User: The target, a Halorubraceae protein with a type IV Mrr restriction endonuclease domain, has this sequence: MNEEQVTEAVEEYLEREGWTMFAVDYPTSGSGLRLHPNDREAGTKHSGSIVPDIVAHRDGTVLIVECKPHFDRHDARKLDEVAEGRYSDSLERRVYSTDVREVATALAFPKSDESSVEPELLSQIDSLLLVGDDSLVFEKEA
The starting binder is this nanobody: DVQLQASGGGSVQAGGSLRLSCVASQNISDFKWTGWYRQVPGSQRERVALIRKGVPIYAGSVEGRFTISRDNAKNSIYLQMNNLKPEDSAVYYCRAGRFYEYWGQGTQVTVSS

Predicted structure:
């Protein structure tokens, strides 16, 4: 299963679960949403901008999902700064909603790769979205 | 507006202990994450300790020596610092939030050899 297949399955799942999709960054044709870290001082170096694979909103929660064909520790680390509110100013401006009260984070990958998860990297991850046979998505609390 | 008030800094000799406190102006049970950061002049702020989802995370340089805790009834966040070293000297900031980040005023910790 490639990244695009994972992303597509997760997008369909989230829509069925009542999420409003604000951005889906497919490798070939997606329209990503670039987020900039909060920075109040001119000339201060940024920790870096990011383009999440999925940005979705439901009931005051912004969900940021990274989708990969395998568990990827770099994606888990990217979500670390998201979980700590580093991108809240950018999210507020780009997620066109007056009802944004928290950020949730998720990793998505094929269910067959579940055994590759490094549990110590899940402390900043709210959920796993495991894509199984027939693109069926299993949501687990991380 | 959320306000965080940090206290408990001071001067101590190496090997000593200090306990930092941070009192929030709102119920800290509303925060998704709470933590402590420190900054030496001329450097970026670095994360020292964080609690999110009830799980504490520590910088490697302080693991085993520092303990972060929360007391929801007292609306407070603590950092117990044991076996202090000169390299722990910094301004310490509490930080908390759910979506937006909020910072406390710094409290100076000075560790002399």
């Amino acid at each position: 299963m490639n990244e695009e297949q994972v992303t597509e399955a997760v997008e369909e799942y989230l829509e069925r679960e009542g999420w409003t999709m604000f951005a889906v960054d497919y490798p070939t044709s997606g329209s990503g949403l670039r987020l900039h870290p909060n920075d109040r001082e001119a000339g201060t170096k940024h920790s870096g901008s990011i383009v999440p694979d999925i940005v979705a909103h439901r009931d005051g929660t912004v969900l940021i999902v990274e989708c990969k064909p395998h568990f990827d520790r770099h994606d888990a680390r990217k979500l670390d700064e998201v979980a700590e509110g580093r991108y809240s100013d950018s999210l507020e401006r780009r997620v066109y909603s007056t009802d944004v009260r928290e950020v949730a984070t998720a990793l998505a990958f094929p269910k067959s790769d579940e055994s590759s998860v490094e549990p110590e990297l899940l402390s900043q991850i709210d959920s796993l979205l495991l894509v199984g046979d027939d693109s069926l998505v299993f949501e687990k609390e991380a | 507006d959320v306000q965080l008030q940090a206290s408990g800094g001071g001067s101590v000799q190496a090997g000593g202990s200090l306990r930092l406190s941070c009192v929030a102006s709102q119920n800290i049970s509303d925060f998704k994450w709470t933590g402590w950061y420190r900054q030496v002049p001329g450097s970026q702020r670095e994360r020292v300790a964080l609690i999110r989802k009830g799980v504490p995370i520590y910088a490697g340089s302080v693991e085993g020596r520092f303990t972060i805790s929360r007391d929801n009834a007292k609306n407070s966040i603590y950092l117990q610092m044991n076996n202090l070293k000169p390299e722990d000297s910094a301004v310490y900031y509490c930080r908390a939030g759910r979506f937006y980040e909020y910072w406390g005023q710094g409290t100076q910790v000075t560790v002399s050899s």
Where does it sit?

Expert: Its CDR loops and some framework residues meet an acidic helical stretch around target Asp80 and Glu84, a strand around Val103, and loops including Ser123 to Asp126. All structures and binding outcomes here are predictions, with no measurements behind them. Numbering is sequential along each chain, with no antibody scheme. Edits always name binder residues, and each trial is compared with the parent sequence, the best design so far.

User: What does Arg95Tyr do in CDR3?

Expert: Arg95 hydrogen-bonds to the backbone of target Glu84. The variant is predicted to bind far more weakly. No reliable pose emerges, perhaps because tyrosine loses that bond and fits poorly in its place.

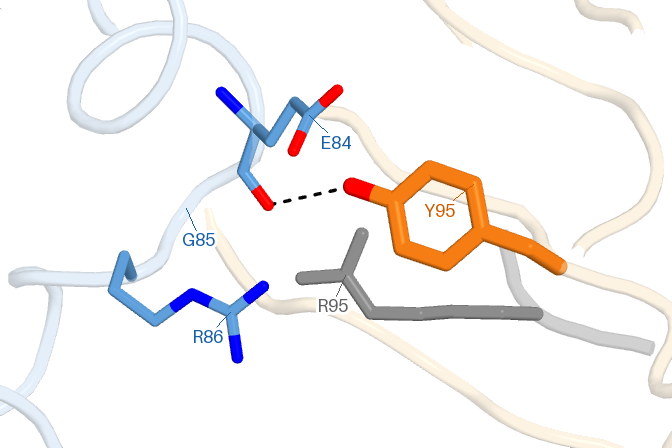
Arg95Tyr near target Glu84, Gly85 and Arg86, with the old side chain gray, the new one orange and target residues blue. The close-ups each come from a single predicted structure, whose polar contacts are dashed; a bond that most other predictions lack is treated as absent in the text.

User: What about Leu50Phe + Arg52Asn in CDR2?

Expert: Leu50 rests against target Glu84. Arg52 touches target Ala83, bonds to the Gln124 backbone and forms a salt bridge with Asp126. Predicted binding is much weaker, with no dependable pose. Asparagine cannot keep the salt bridge, though phenylalanine may also be responsible.

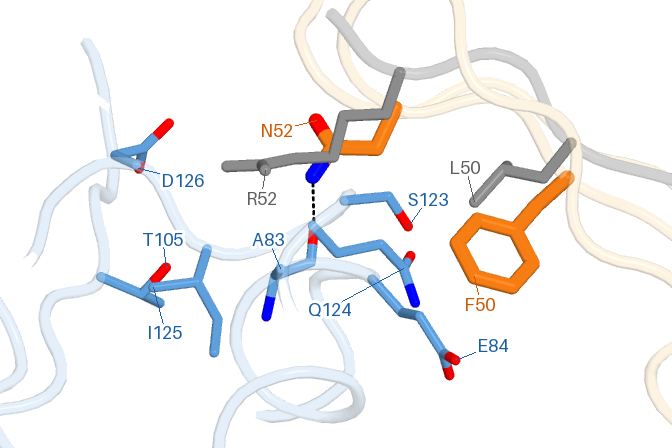
Leu50Phe + Arg52Asn near target Glu84, Gln124 and Asp126.

User: And Leu50Arg?

Expert: This replaces the same leucine beside target Glu84, and the design is predicted to bind more tightly. Arg50 still lies against Glu84 and adds salt bridges to it and target Asp80. Matching these acids with a positive charge probably outweighs the loss of some contacts with target Gln124. The edit joins the parent sequence.

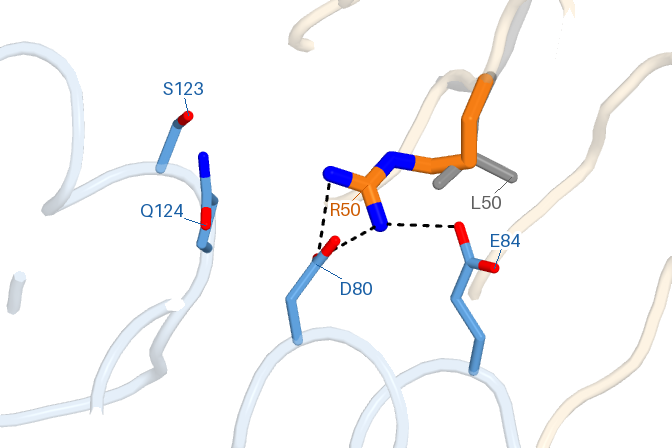
Leu50Arg near target Asp80 and Glu84.

User: How does Val55Pro + Glu101Trp fare?

Expert: Val55 in CDR2 grazes target Ser123. Glu101 in CDR3 hydrogen-bonds to target Asn38 and pairs with Arg40, although it lies near the like-charged Glu41. The pair is predicted to bind far more weakly, and its placement is uncertain. Tryptophan gives up the charge pairing, while proline could distort CDR2.

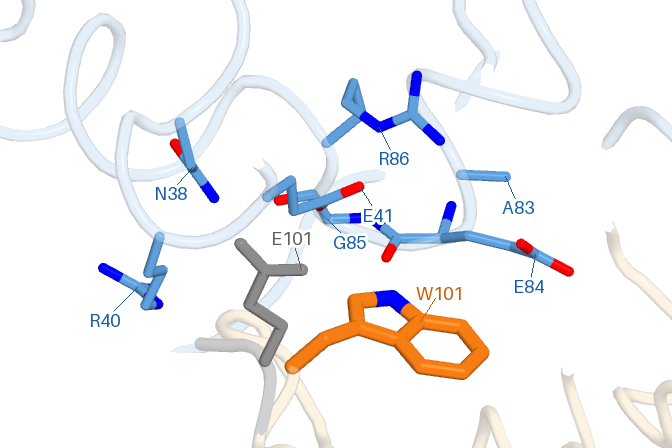
Glu101Trp overlaid on the parent pose, near target Asn38, Arg40 and Glu41.

User: What happens with Lys32Tyr + Arg52Tyr?

Expert: Lys32 in CDR1 pairs with target Glu102 and Asp126 and bonds to the Val103 backbone. Arg52 also pairs with Asp126. Much weaker binding is predicted, without a trustworthy pose. Removing both positive partners of that aspartate is a plausible cause.

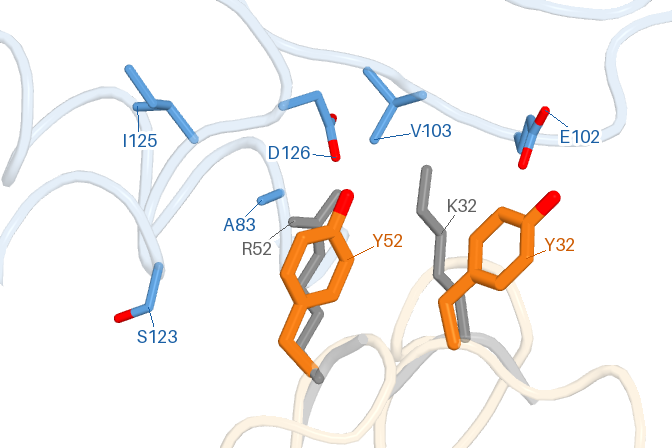
Lys32Tyr + Arg52Tyr overlaid on the parent pose, near target Glu102, Val103 and Asp126.

User: And Trp33His + Glu101Asn?

Expert: Trp33 in CDR1 bonds to the backbone of target Ala83 and leans on Glu84, while Glu101 engages target Asn38 and Arg40. This variant is expected to bind far more weakly. It has no convincing pose, and either the smaller ring or the missing charge could explain that.

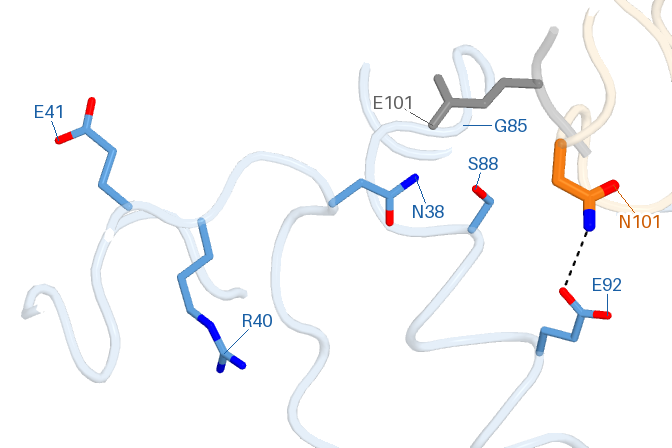
Glu101Asn near target Asn38, Arg40 and Glu41.

User: Does Val55Ile change anything?

Expert: Val55 only brushes target Ser123, and predicted binding stays about the same. Isoleucine makes fuller contact with that serine, but this peripheral contact seems to matter little. The parent sequence keeps valine.

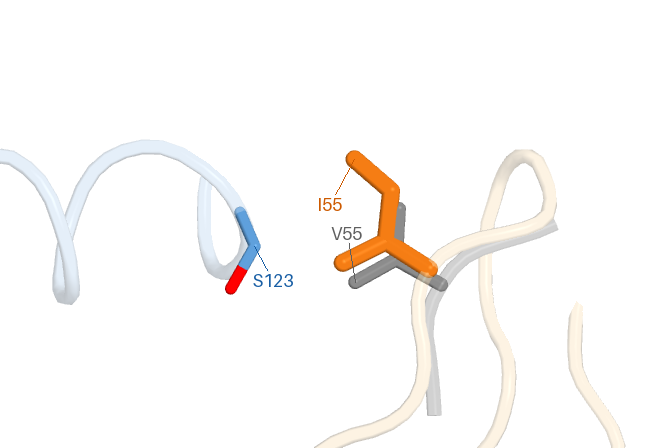
Val55Ile beside target Ser123.

User: What about Arg52Lys + Arg98Tyr?

Expert: Arg52 contacts target Ala83 and Asp126. Arg98 in CDR3 lies along target Arg101 and forms a salt bridge with Glu102. The prediction is far weaker binding, with the pose unresolved. Lysine keeps the charge but has less reach, and tyrosine drops a salt bridge, so either may contribute.

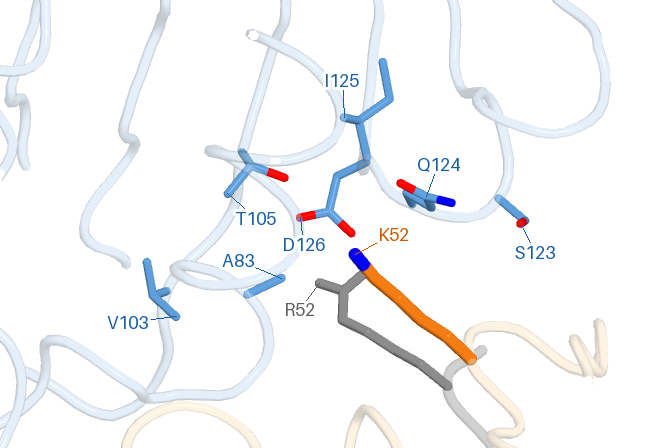
Arg52Lys near target Ala83, Gln124 and Asp126.

User: How does Glu101Leu do?

Expert: Glu101 has polar links to target Asn38 and Arg40. With leucine, the nanobody is predicted to bind much more weakly and finds no reliable pose. A hydrocarbon side chain can make neither link, which apparently costs more than removing the repulsion from target Glu41 saves.

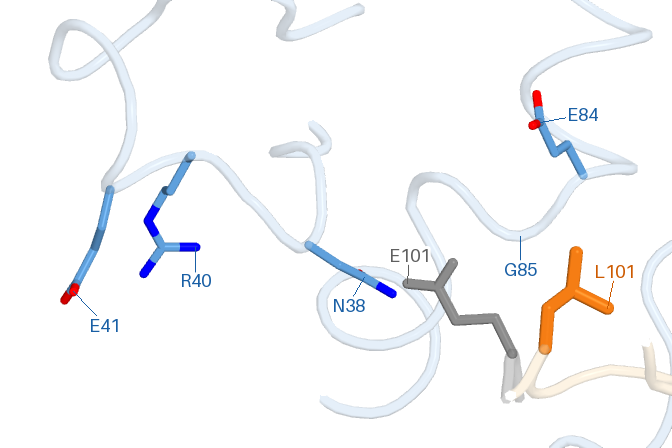
Glu101Leu near target Asn38, Arg40 and Glu41.

User: And Arg98Asp + Glu101Arg?

Expert: Arg98 pairs with target Glu102, and Glu101 with target Arg40. Reversing both charges is predicted to weaken binding greatly, and no credible pose results. The binder's net charge is preserved, but each new residue would probably face a like charge.

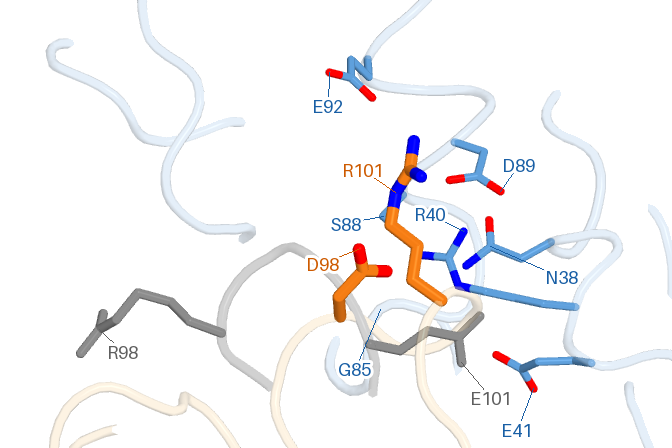
Arg98Asp + Glu101Arg overlaid on the parent pose, near target Arg40, Glu41 and Glu92.

User: What does Arg95Phe do?

Expert: In the parent sequence, Arg95 pairs with target Glu41 and Glu84 and bonds to the Glu84 backbone, but sits near the positive Arg86. The variant is predicted to bind far more tightly. Phe95 rests on Glu84, and binder Trp33 trades its backbone hydrogen bond for packing against target Ala83 and Gly85. Closer packing and relief from repulsion may explain the gain. Tyrosine's earlier result could reflect its extra hydroxyl, although that trial also lacked Arg50. Phe95 is carried forward.

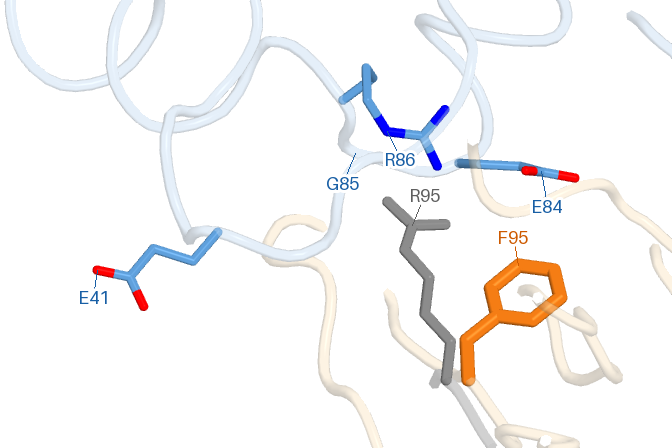
Arg95Phe near target Glu41, Glu84, Gly85 and Arg86.

User: And Val55Thr?

Expert: Val55 now rests against target Ser123. Predicted binding is essentially unchanged. The similarly shaped threonine keeps that contact, and its hydroxyl seems to add nothing, so valine stays.

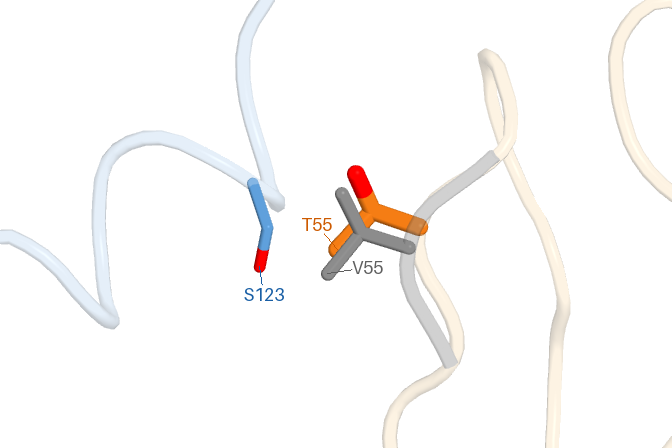
Val55Thr beside target Ser123.

User: What about Val55Ser + Ile57Thr?

Expert: Both CDR2 residues touch target Ser123, Ile57 only lightly. Together the edits are predicted to make the nanobody bind more tightly. Ser55 has no steady target contact and Thr57 just skims Ser123, but binder Arg50 gains a hydrogen bond to that serine, and Arg52 one to the target Ala83 backbone. The benefit may be indirect, with smaller neighbours letting the arginines settle. Both edits enter the parent sequence.

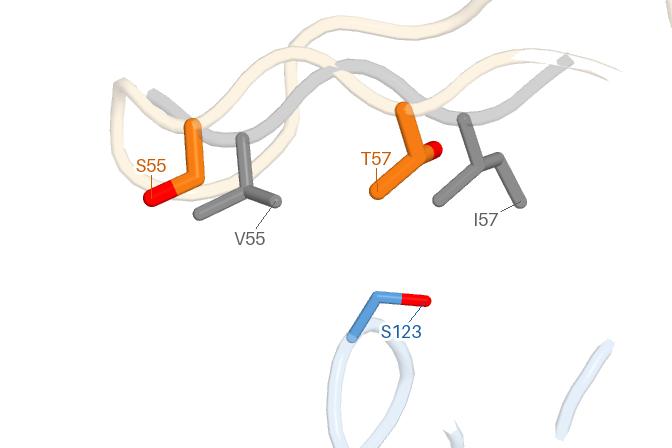
Val55Ser + Ile57Thr beside target Ser123.

User: What does Thr57Ile do from there?

Expert: Thr57 makes only glancing contact with target Ser123. With isoleucine restored, the design is predicted to bind more weakly. The direct contact remains marginal, but binder Arg50 loses its bond to Ser123. This suggests that threonine helps through that arginine, at least alongside Ser55, and it stays.

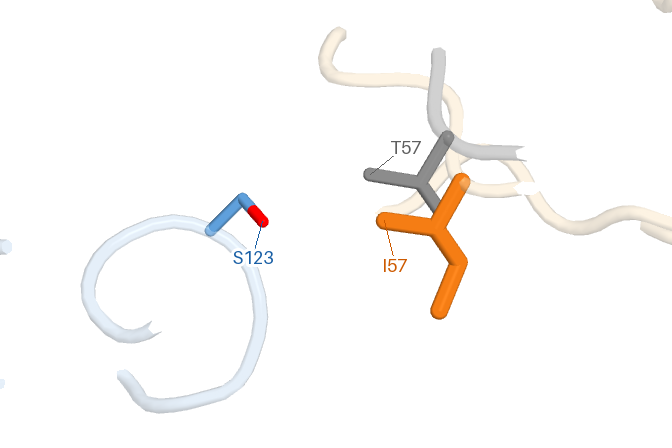
Thr57Ile beside target Ser123.

User: How does Arg52Tyr + Phe99Tyr fare?

Expert: Arg52 engages target Ala83, Gln124 and Asp126. Phe99 in CDR3 nestles among target Val62, Leu91, Val100, Val103 and their neighbours. Predicted binding falls sharply, and the pose is uncertain. The pair removes a salt bridge and brings a hydroxyl to a largely hydrophobic pocket, and either could be costly.

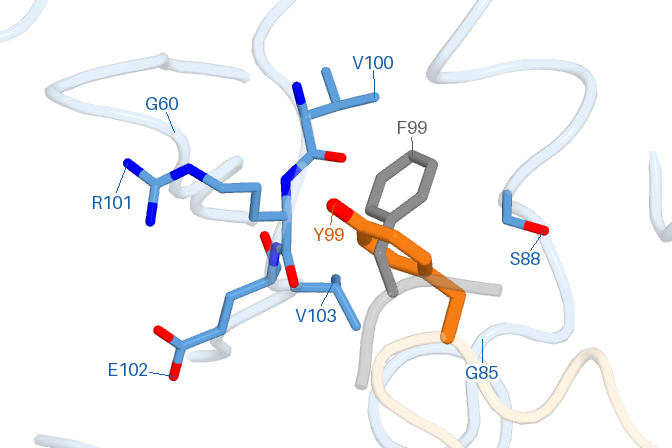
Phe99Tyr overlaid on the parent pose, near target Ser88, Val100 and Val103.

User: And Phe99Gln + Tyr100Leu?

Expert: Phe99 fills that pocket, while binder Tyr100 lies against target Glu92 and hydrogen-bonds to it. This design is expected to bind far more weakly, with no settled pose. Glutamine probably suits the pocket poorly, and leucine cannot make the side-chain hydrogen bond, but their effects are not separated.

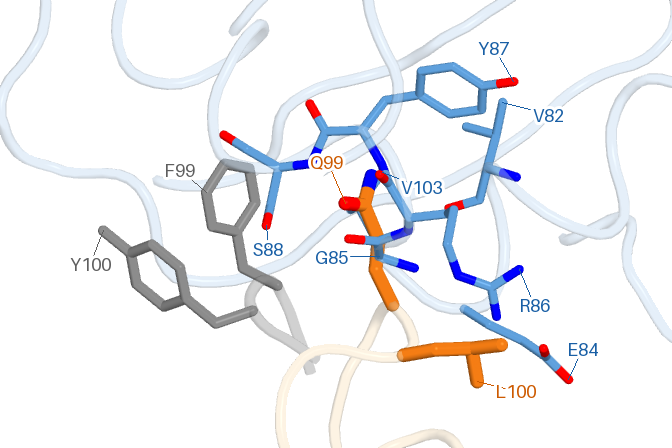
Phe99Gln + Tyr100Leu overlaid on the parent pose, near target Tyr87, Ser88 and Val103.

User: What about Phe95Pro?

Expert: Phe95 covers target Glu84. Much weaker binding is predicted for proline, which yields no dependable pose. It likely loses the ring's packing and may distort the base of CDR3.

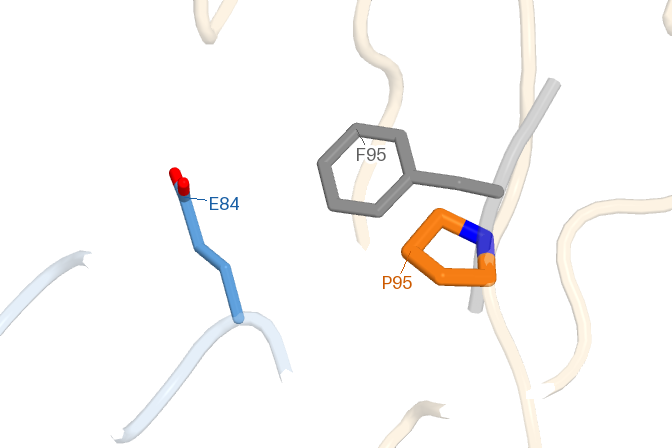
Phe95Pro beside target Glu84.

User: And Arg98His + Phe99Tyr?

Expert: Arg98 pairs with target Glu102 and shares a backbone hydrogen bond with Val103, next to Phe99 in its pocket. The variant is predicted to bind far more weakly. His98 bonds to the backbone of target Arg101 but loses both earlier links. Tyr99 bonds to the target Glu92 backbone but no longer touches Val62 or Ser88. The new bonds apparently fail to repay the lost salt bridge and packing, though neither edit can be singled out.

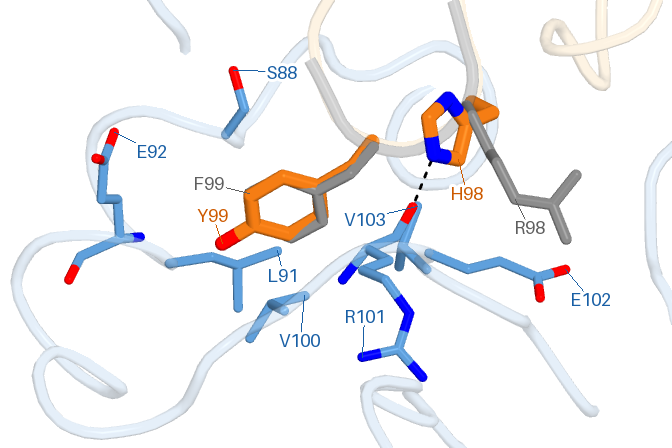
Arg98His + Phe99Tyr near target Leu91, Glu92, Arg101, Glu102 and Val103.

User: Which design comes out best overall?

Expert: The one carrying Leu50Arg + Val55Ser + Ile57Thr + Arg95Phe. It is predicted to bind far more tightly than the starting nanobody, with a confidently modelled interface.

Its sequence is: DVQLQASGGGSVQAGGSLRLSCVASQNISDFKWTGWYRQVPGSQRERVARIRKGSPTYAGSVEGRFTISRDNAKNSIYLQMNNLKPEDSAVYYCFAGRFYEYWGQGTQVTVSS

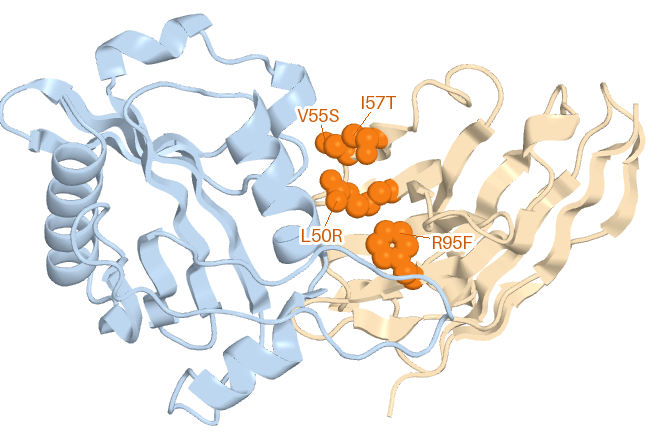
The whole final complex, with the target pale blue, the binder pale orange and side chains that differ from the start as orange spheres.

User: So what does this target want from a binder?

Expert: The predictions favor positive side chains facing its acids: binder Arg47 and Arg50 at target Asp80 and Glu84, Lys32 and Arg52 at Asp126, and Lys32 and Arg98 at Glu102. Binder position 101 favors glutamate, which in the final model meets target Asn38 and Arg86.

Aromatic residues supply much of the packing. Binder Trp33 and Phe95 cover the region around target Glu84, Phe99 fills the hydrophobic pocket, and Tyr100 bonds to target Glu92. At the edge, position 55 tolerates several side chains, while 57 favors threonine over isoleucine.

The predictions argue against tyrosine or proline at 95, leucine at 101, and reversing the charges at 98 and 101 together. Replacing Lys32, Trp33, Arg52, Arg98, Phe99 or Tyr100 also looks risky, though those positions change only in paired edits, so their individual importance remains an inference.